# Minibinder variants against a BrnT family toxin

The target was a bacterial BrnT family toxin.

Target sequence: MEFEWDEKKAVLNYRKHKIKFEDAIHIFLRFTLEWEDNRHDYGESRFIALGTFDGRVVCCVYTDRGDVRRIISAWKADSHEQRTYYTALSRYAAQGEDGLDGV

Starting binder: RRREERRREIIEAVRQSLRESGIDADLYTFEVPDNADEDDPSKINALRIRFPHKFDLRNPEDYEERQAVVEVAIDAFAEEIAR

Modelled complex:
Amino acid sequence: MEFEWDEKKAVLNYRKHKIKFEDAIHIFLRFTLEWEDNRHDYGESRFIALGTFDGRVVCCVYTDRGDVRRIISAWKADSHEQRTYYTALSRYAAQGEDGLDGV
Amino acid sequence: RRREERRREIIEAVRQSLRESGIDADLYTFEVPDNADEDDPSKINALRIRFPHKFDLRNPEDYEERQAVVEVAIDAFAEEIAR
């Protein structure tokens, strides 16, 4: 999977939210909880992913274009989203795949 | 076994768990997105939920509904992928 974004949007997103898109894409290597972003008619399917990197929970909006994932925005999750993510992560991890890491 | 069949099994387990919890599973669509990890592309590490209508996650009622669905779905998802 490859990633892309508009560099001007990445700069504006960093100024506003202090999250670099280069960092945000690392959430997709770990557990993500996602849903469709249907707040508007975007002309394409957009998704919101909750994930973690560097000890932070991040919301990332993206769309897929073939094998390329286009990053649209990213910001630090608020307290409610952090709770949602950590609760889900705890349940995901408790089912044994992470419990076998010592093998 | 084929990855599409495994994903379909996981999604059905999630839907069944919603039904057992009194949640109308037919209101939602569940998906298992592709893994971005090139070292283990077959790893299942994401759950995606589509709502049948506009949900504004900043609306308290929509937020509570999402939380209820997520809580039930993630338990079933995690249990099924461990099998």
């Amino acid at each position: 999977m490859e990633f892309e974004w508009d560099e001007k949007k990445a700069v504006l997103n960093y100024r506003k939210h202090k999250i670099k898109f280069e960092d945000a894409i690392h959430i997709f290597l770990r557990f993500t909880l996602e849903w469709e972003d249907n707040r508007h008619d975007y002309g394409e399917s957009r998704f919101i992913a909750l994930g973690t990197f560097d000890g932070r929970v991040v919301c990332c909006v993206y769309t897929d274009r073939g094998d390329v994932r286009r990053i649209i925005s990213a910001w630090k999750a608020d307290s409610h989203e952090q709770r949602t993510y950590y609760t889900a992560l705890s349940r995901y991890a408790a089912q044994g795949e992470d419990g076998l890491d010592g093998v | 076994r084929r990855r599409e069949e495994r994903r379909r099994e996981i999604i059905e387990a999630v839907r069944q768990s919603l039904r057992e919890s009194g949640i109308d599973a037919d209101l939602y669509t569940f998906e298992v997105p592709d893994n971005a990890d090139e070292d283990d592309p077959s790893k299942i590490n994401a759950l995606r939920i589509r709502f049948p209508h506009k949900f504004d996650l900043r609306n308290p009622e929509d937020y509570e509904e999402r939380q209820a669905v997520v809580e039930v779905a993630i338990d079933a998802f995690a249990e099924e992928i461990a099998r």

All structures and binding effects described here were inferred by computation, not observed experimentally.

## Variant 1

The mutations were A to K at position 46 and A to L at 78. Binder A46 grazed target T32 and E34, while A78 lay against Y92 and Q95. Carrying both, the binder was predicted to bind far worse than the starting design, which remained the working design. K46 hydrogen-bonded to the target backbone at F28 and R30, and L78 reached F31 and R91. Binder I44 and N45 lost hydrogen bonds, suggesting that the added bulk displaced their loop.

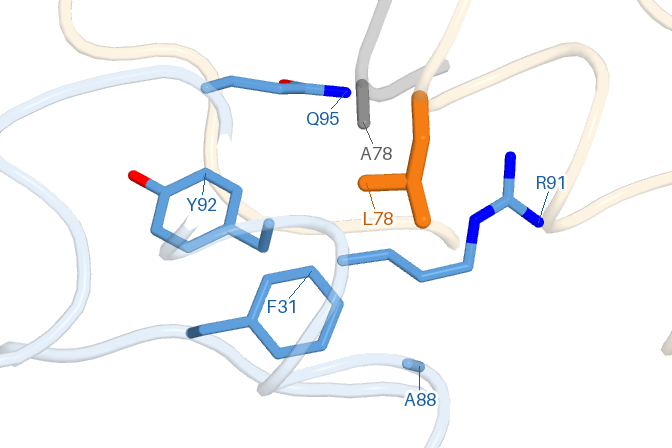
A to L at binder position 78 beside target F31, R91, Y92 and Q95, with the old side chain gray, the new orange and target residues blue. These views use one predicted model apiece and draw its polar contacts as dashes; the text goes by what most predictions agree on, which may be fewer bonds.

## Variant 2

D became P at position 34 and E became R at 79, where the old residues brushed target M1 and Q95, respectively. The variant's predicted grip was tighter than before, and it became the working design. Both new residues made only marginal contact, but binder D37, E38 and D56 newly engaged target L29, M1 and R39, while E71 lost its salt bridge. Proline may have stiffened the loop, although neither mutation was tested alone.

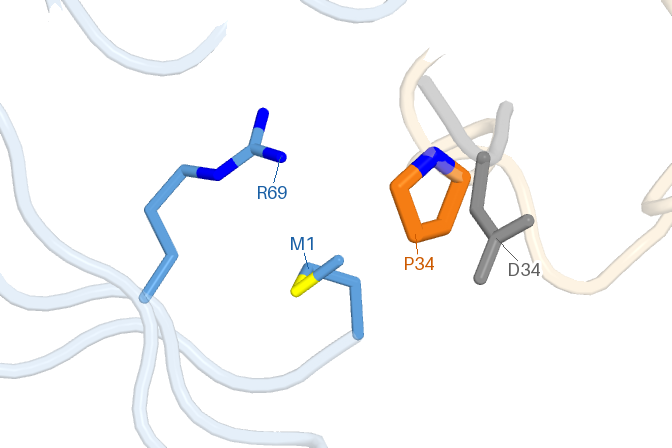
D to P at position 34, with target M1 and R69.

## Variant 3

This variant changed D to E at position 37, L to M at 47, R to L at 48 and D to Y at 75. Binder D37 touched target L29, L47 paired with the backbone of T32 and E34, and R48 and D75 formed salt bridges with E34 and R91. Of the two, the working design was the better predicted binder by far. No reliable complex emerged, possibly because both salt bridges were removed.

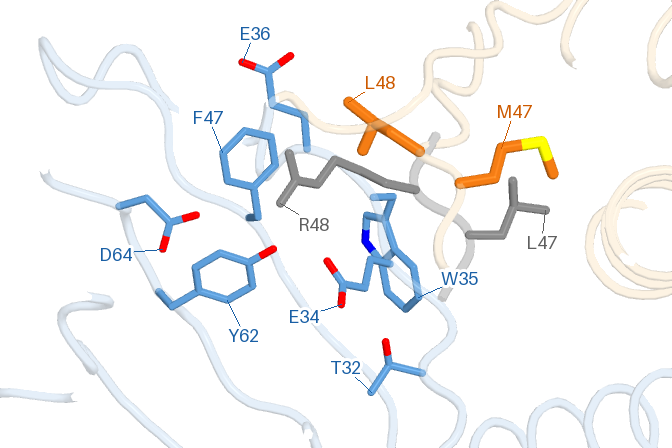
R to L at position 48 and L to M at 47, with target T32, E34 and F47.

## Variant 4

The mutations were P to D at position 33, N to S at 45, I to V at 74 and A to P at 78. Binder P33 skimmed target E34, N45 hydrogen-bonded to R30, I74 nestled against F31, A88 and R91, and A78 met Q95. Following these changes, the binder was expected to bind much less tightly. It shifted on the target, S45 lost R30 and V74 lost F31. Shorter side chains and a helix-disrupting proline may each have contributed.

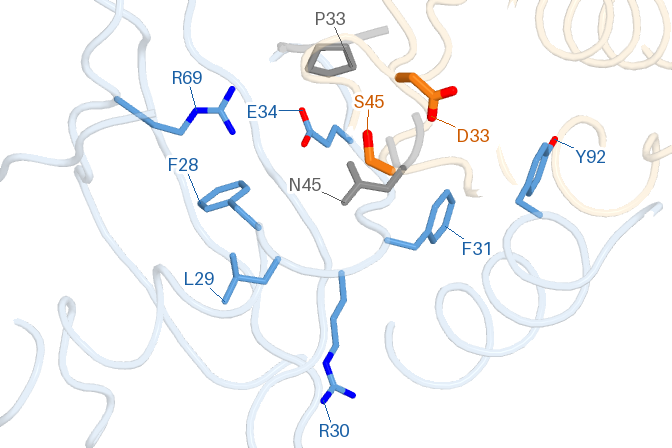
N to S at position 45 and P to D at 33, with target R30, F31 and E34.

## Variant 5

K became R at position 43, L became R at 47, Y became K at 63 and A became V at 82. Binder K43 and Y63 lightly touched target L29 and H80, L47 paired with the target strand, and A82 met Q95. The binder was predicted to bind far worse than the working design. Its placement was uncertain, perhaps because charges replaced hydrophobic groups that supported its fold.

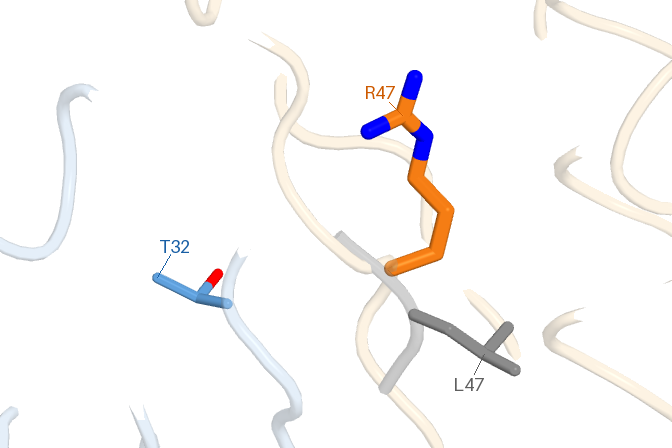
L to R at position 47, with target T32.

## Variant 6

This variant changed A to I at position 46, L to F at 47, R to V at 48 and Q to E at 67. The first three lay along target T32 and E34, and binder Q67 hydrogen-bonded to T84. The modelled grip was far looser than before. No dependable pose was found; rewriting three consecutive strand residues, including the salt-bridging arginine, plausibly upset the pairing.

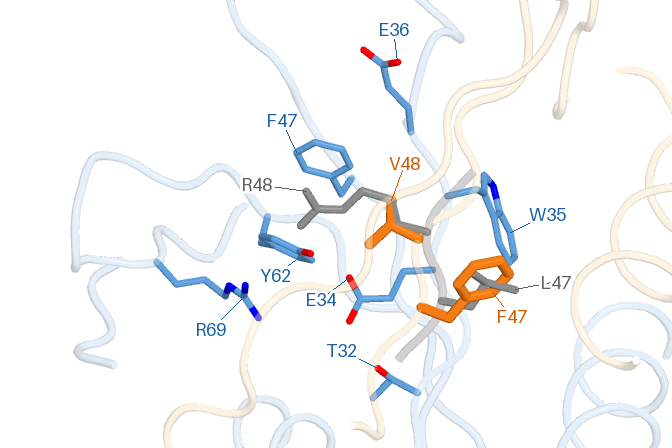
R to V at position 48 and L to F at 47, with target T32, E34 and Y62.

## Variant 7

The mutations were Y to F at position 63 and I to L at 74. Binder Y63 grazed target H80 and T84, and I74 contacted F31, A88 and R91. Prediction strongly favored the working design over the variant. F63 settled against H80 and T84, and L74 kept the same partners, so the contacts did not explain the decline.

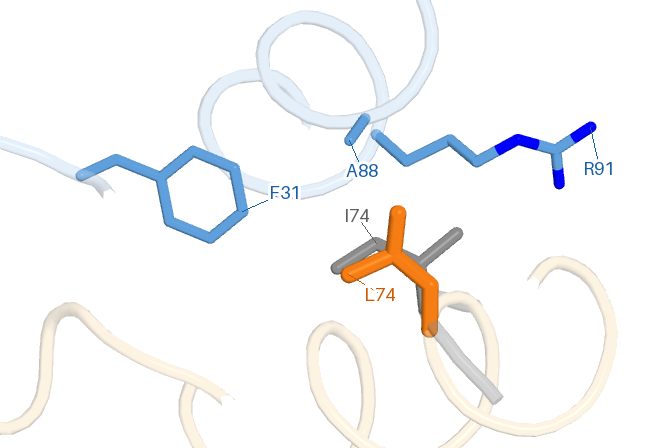
I to L at position 74, with target F31, A88 and R91.

## Variant 8

Y again became F at position 63, near target H80, and E became P at 71, which had no stable contact. Following these mutations, the binder was expected to bind less tightly than the working design. F63 met target H80 and P71 met R91, but binder I44 and Q67 lost hydrogen bonds. Proline may have distorted the helix.

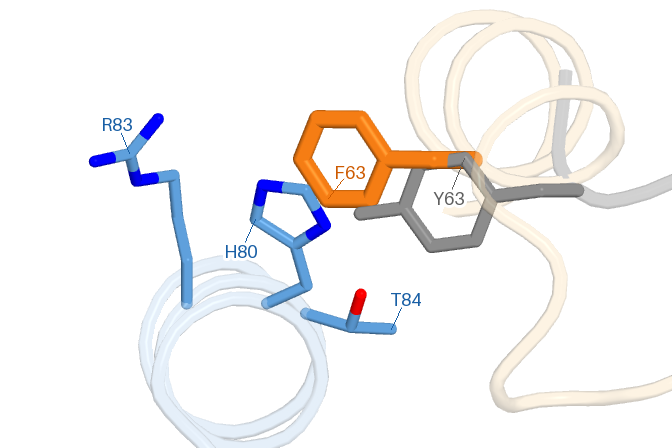
Y to F at position 63, with target H80, R83 and T84.

## Variant 9

This variant changed R to K at position 48, I to Y at 49, R to E at 58 and F to M at 77. Binder R48 bonded to target E34 and Y62, I49 paired with E34 and E36, R58 sat near the like-charged R39, and F77 lay against Y92. The binder was predicted to bind far worse than the working design. K48 formed a salt bridge with target D64 instead, and binder positions 47 and 49 lost backbone bonds. Frayed strand pairing probably outweighed any relief of repulsion.

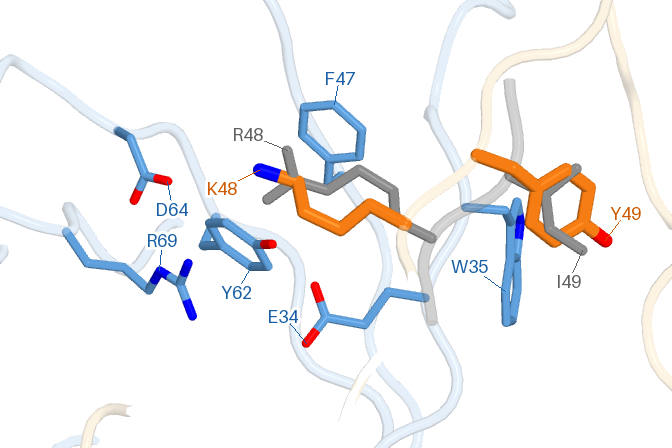
R to K at position 48 and I to Y at 49, with target E34, W35 and D64.

## Variant 10

The mutations were F to Y at position 55, R to K at 66, D to E at 75 and A to G at 82. The old residues contacted target N38, W35 and T84, R91, and Q95, respectively. The predicted grip was much looser than before. E75 kept the salt bridge, but Y55 and K66 lost hydrogen bonds to target N38 and T84, and G82 scarcely reached Q95. Several small losses may have accumulated.

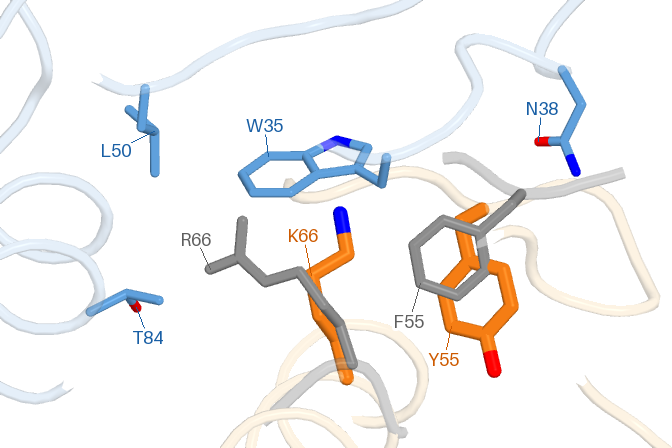
R to K at position 66 and F to Y at 55, with target W35, N38 and T84.

## Variant 11

R became G at position 50, F became Y at 55, A became V at 78 and R became Q at 79. Binder R50 formed a salt bridge with target E36, F55 bonded to N38, and the other two bordered Q95. Of the two designs, the working design was the better predicted binder. V78 gained target R91 and Y92, but G50, Y55 and Q79 made no stable contact, which probably cost more.

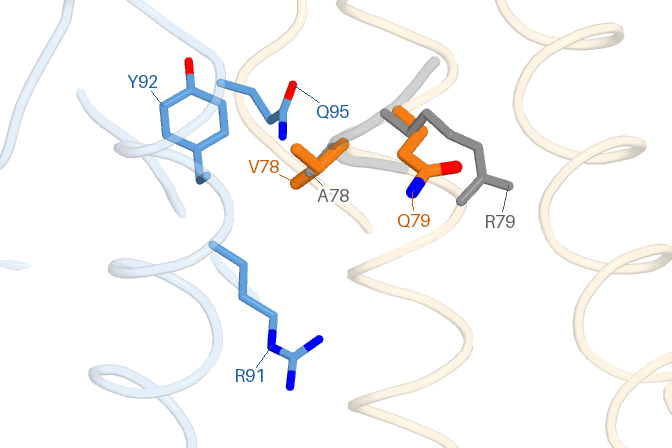
A to V at position 78 and R to Q at 79, with target R91, Y92 and Q95.

## Variant 12

This variant changed L to Q at position 47, R to K at 50, Q to H at 67 and R to H at 79. The old residues engaged target T32 and E34, E36 and F47, T84, and marginally Q95, respectively. The binder was expected to bind far less tightly. H79 hydrogen-bonded to target Q95, but Q47 lost pairing with T32, K50 lost the E36 salt bridge, and H67 lost T84. Lysine apparently could not reproduce arginine's geometry.

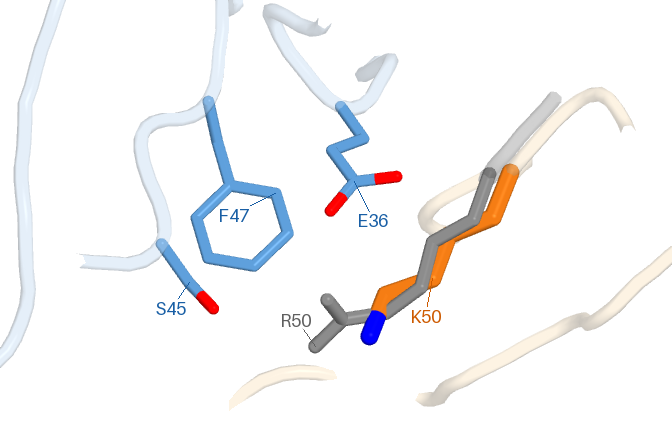
R to K at position 50, with target E36, S45 and F47.

## Variant 13

The mutations were L to Y at position 47, F to N at 55, R to L at 66 and R to H at 79. The old residues met the target strand, N38, W35 and T84, and marginally Q95, respectively. The binder was predicted to bind far worse than the working design. Strand pairing persisted and N55 added a bond to target N38, while L66 lost T84. These modest changes did not explain so large a decline.

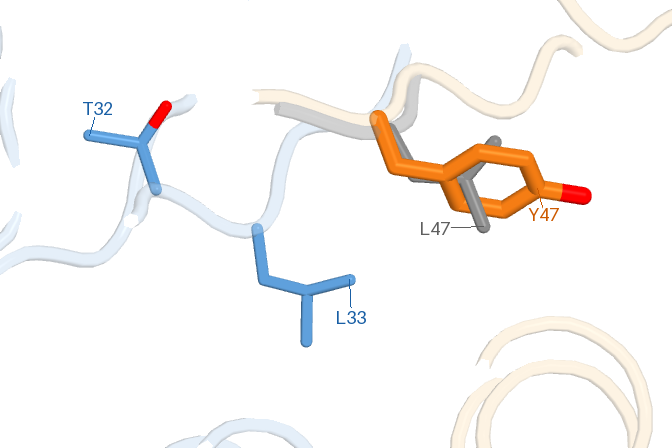
L to Y at position 47, with target T32 and L33.

## Variant 14

A became L at positions 36 and 78, L became R at 57 and Q became R at 67. Binder A36 touched target M1 and F28, A78 met Q95, L57 lay against W35, and Q67 bonded to T84. The computed grip was far looser than before. L36 gained no partners, L78 moved to target R91 and Y92, and R67 lost T84. R57 traded W35 for a salt bridge with target E81 beside the like-charged R39, probably a poor exchange.

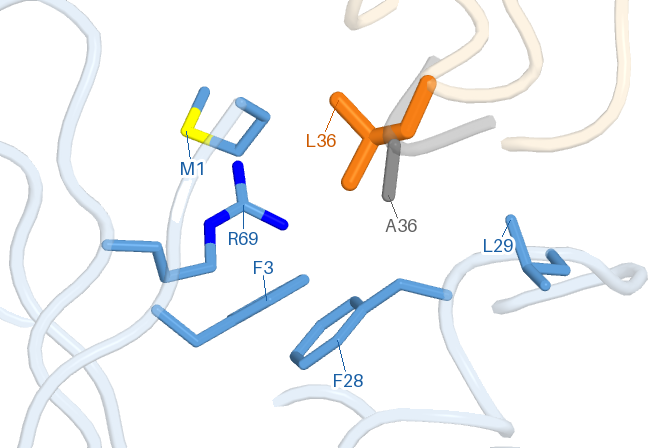
A to L at position 36, with target M1, F3 and F28.

## Variant 15

This variant changed N to F at position 35, A to P at 36, Y to F at 63 and R to M at 66. Binder N35 grazed target F28, A36 touched M1 and F28, Y63 skimmed H80 and T84, and R66 contacted W35 and hydrogen-bonded to T84. The variant was the better predicted binder and became the working design. F35 covered target L29, P36 added F3 and a backbone bond with M1, F63 met H80 and R83, and M66 lay across W35 and T84. Broader nonpolar packing probably helped, although no mutation was isolated and F63 had also appeared in two poorer variants.

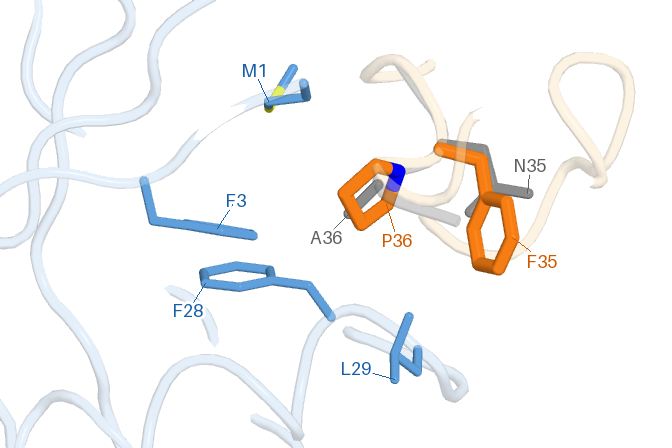
A to P at position 36 and N to F at 35, with target M1, F3, F28 and L29.

## Variant 16

The mutations were P to L at position 33 and E to D at 71. Binder P33 brushed target E34, Y62 and R69, while E71 again packed against R91 and formed a salt bridge with it. The binder was expected to bind less tightly than the working design. D71 kept the bridge without the packing, and binder P34, N45 and R48 each lost a contact. A looser loop or the shorter acid could have been responsible.

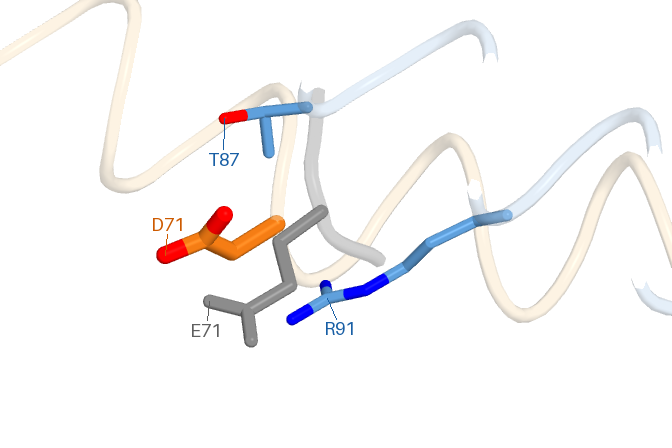
E to D at position 71, with target T87 and R91.

## Final design and target preferences

Variant 15, which retained both mutations of variant 2, was best overall. It had a confidently modelled interface and was predicted to bind far better than the start.

Final binder: RRREERRREIIEAVRQSLRESGIDADLYTFEVPPFPDEDDPSKINALRIRFPHKFDLRNPEDFEEMQAVVEVAIDAFAREIAR

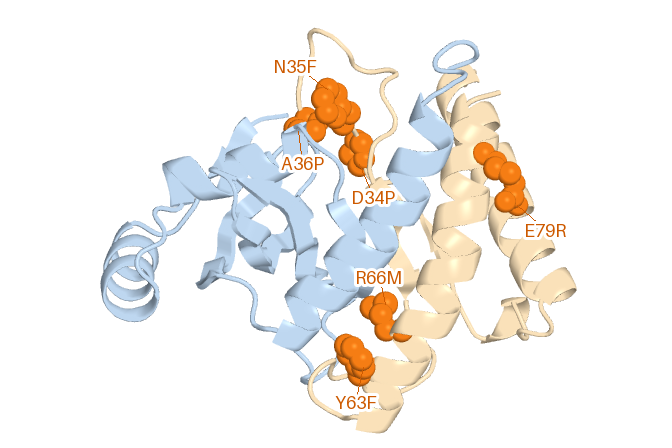
The final complex, with the target pale blue, the binder pale orange and side chains differing from the start as orange spheres.

The predictions favored a binder strand, L47 to I49, paired with target T32 to E36, with arginines at 48 and 50 facing the acidic E34, D64 and E36. They also favored nonpolar packing: binder F35 and P36 against target M1, F3, F28 and L29; F55, L57 and M66 around W35; and I74 and F77 near F31 and Y92. Binder Q67 and E71 supplied polar partners for target T84 and R91.

Every variant that replaced binder L47, R48, R50, F55, Q67, I74 or the small A78 was predicted to bind worse, as were those adding helical prolines. Because mutations always came in groups, these were patterns to avoid rather than established single-residue effects.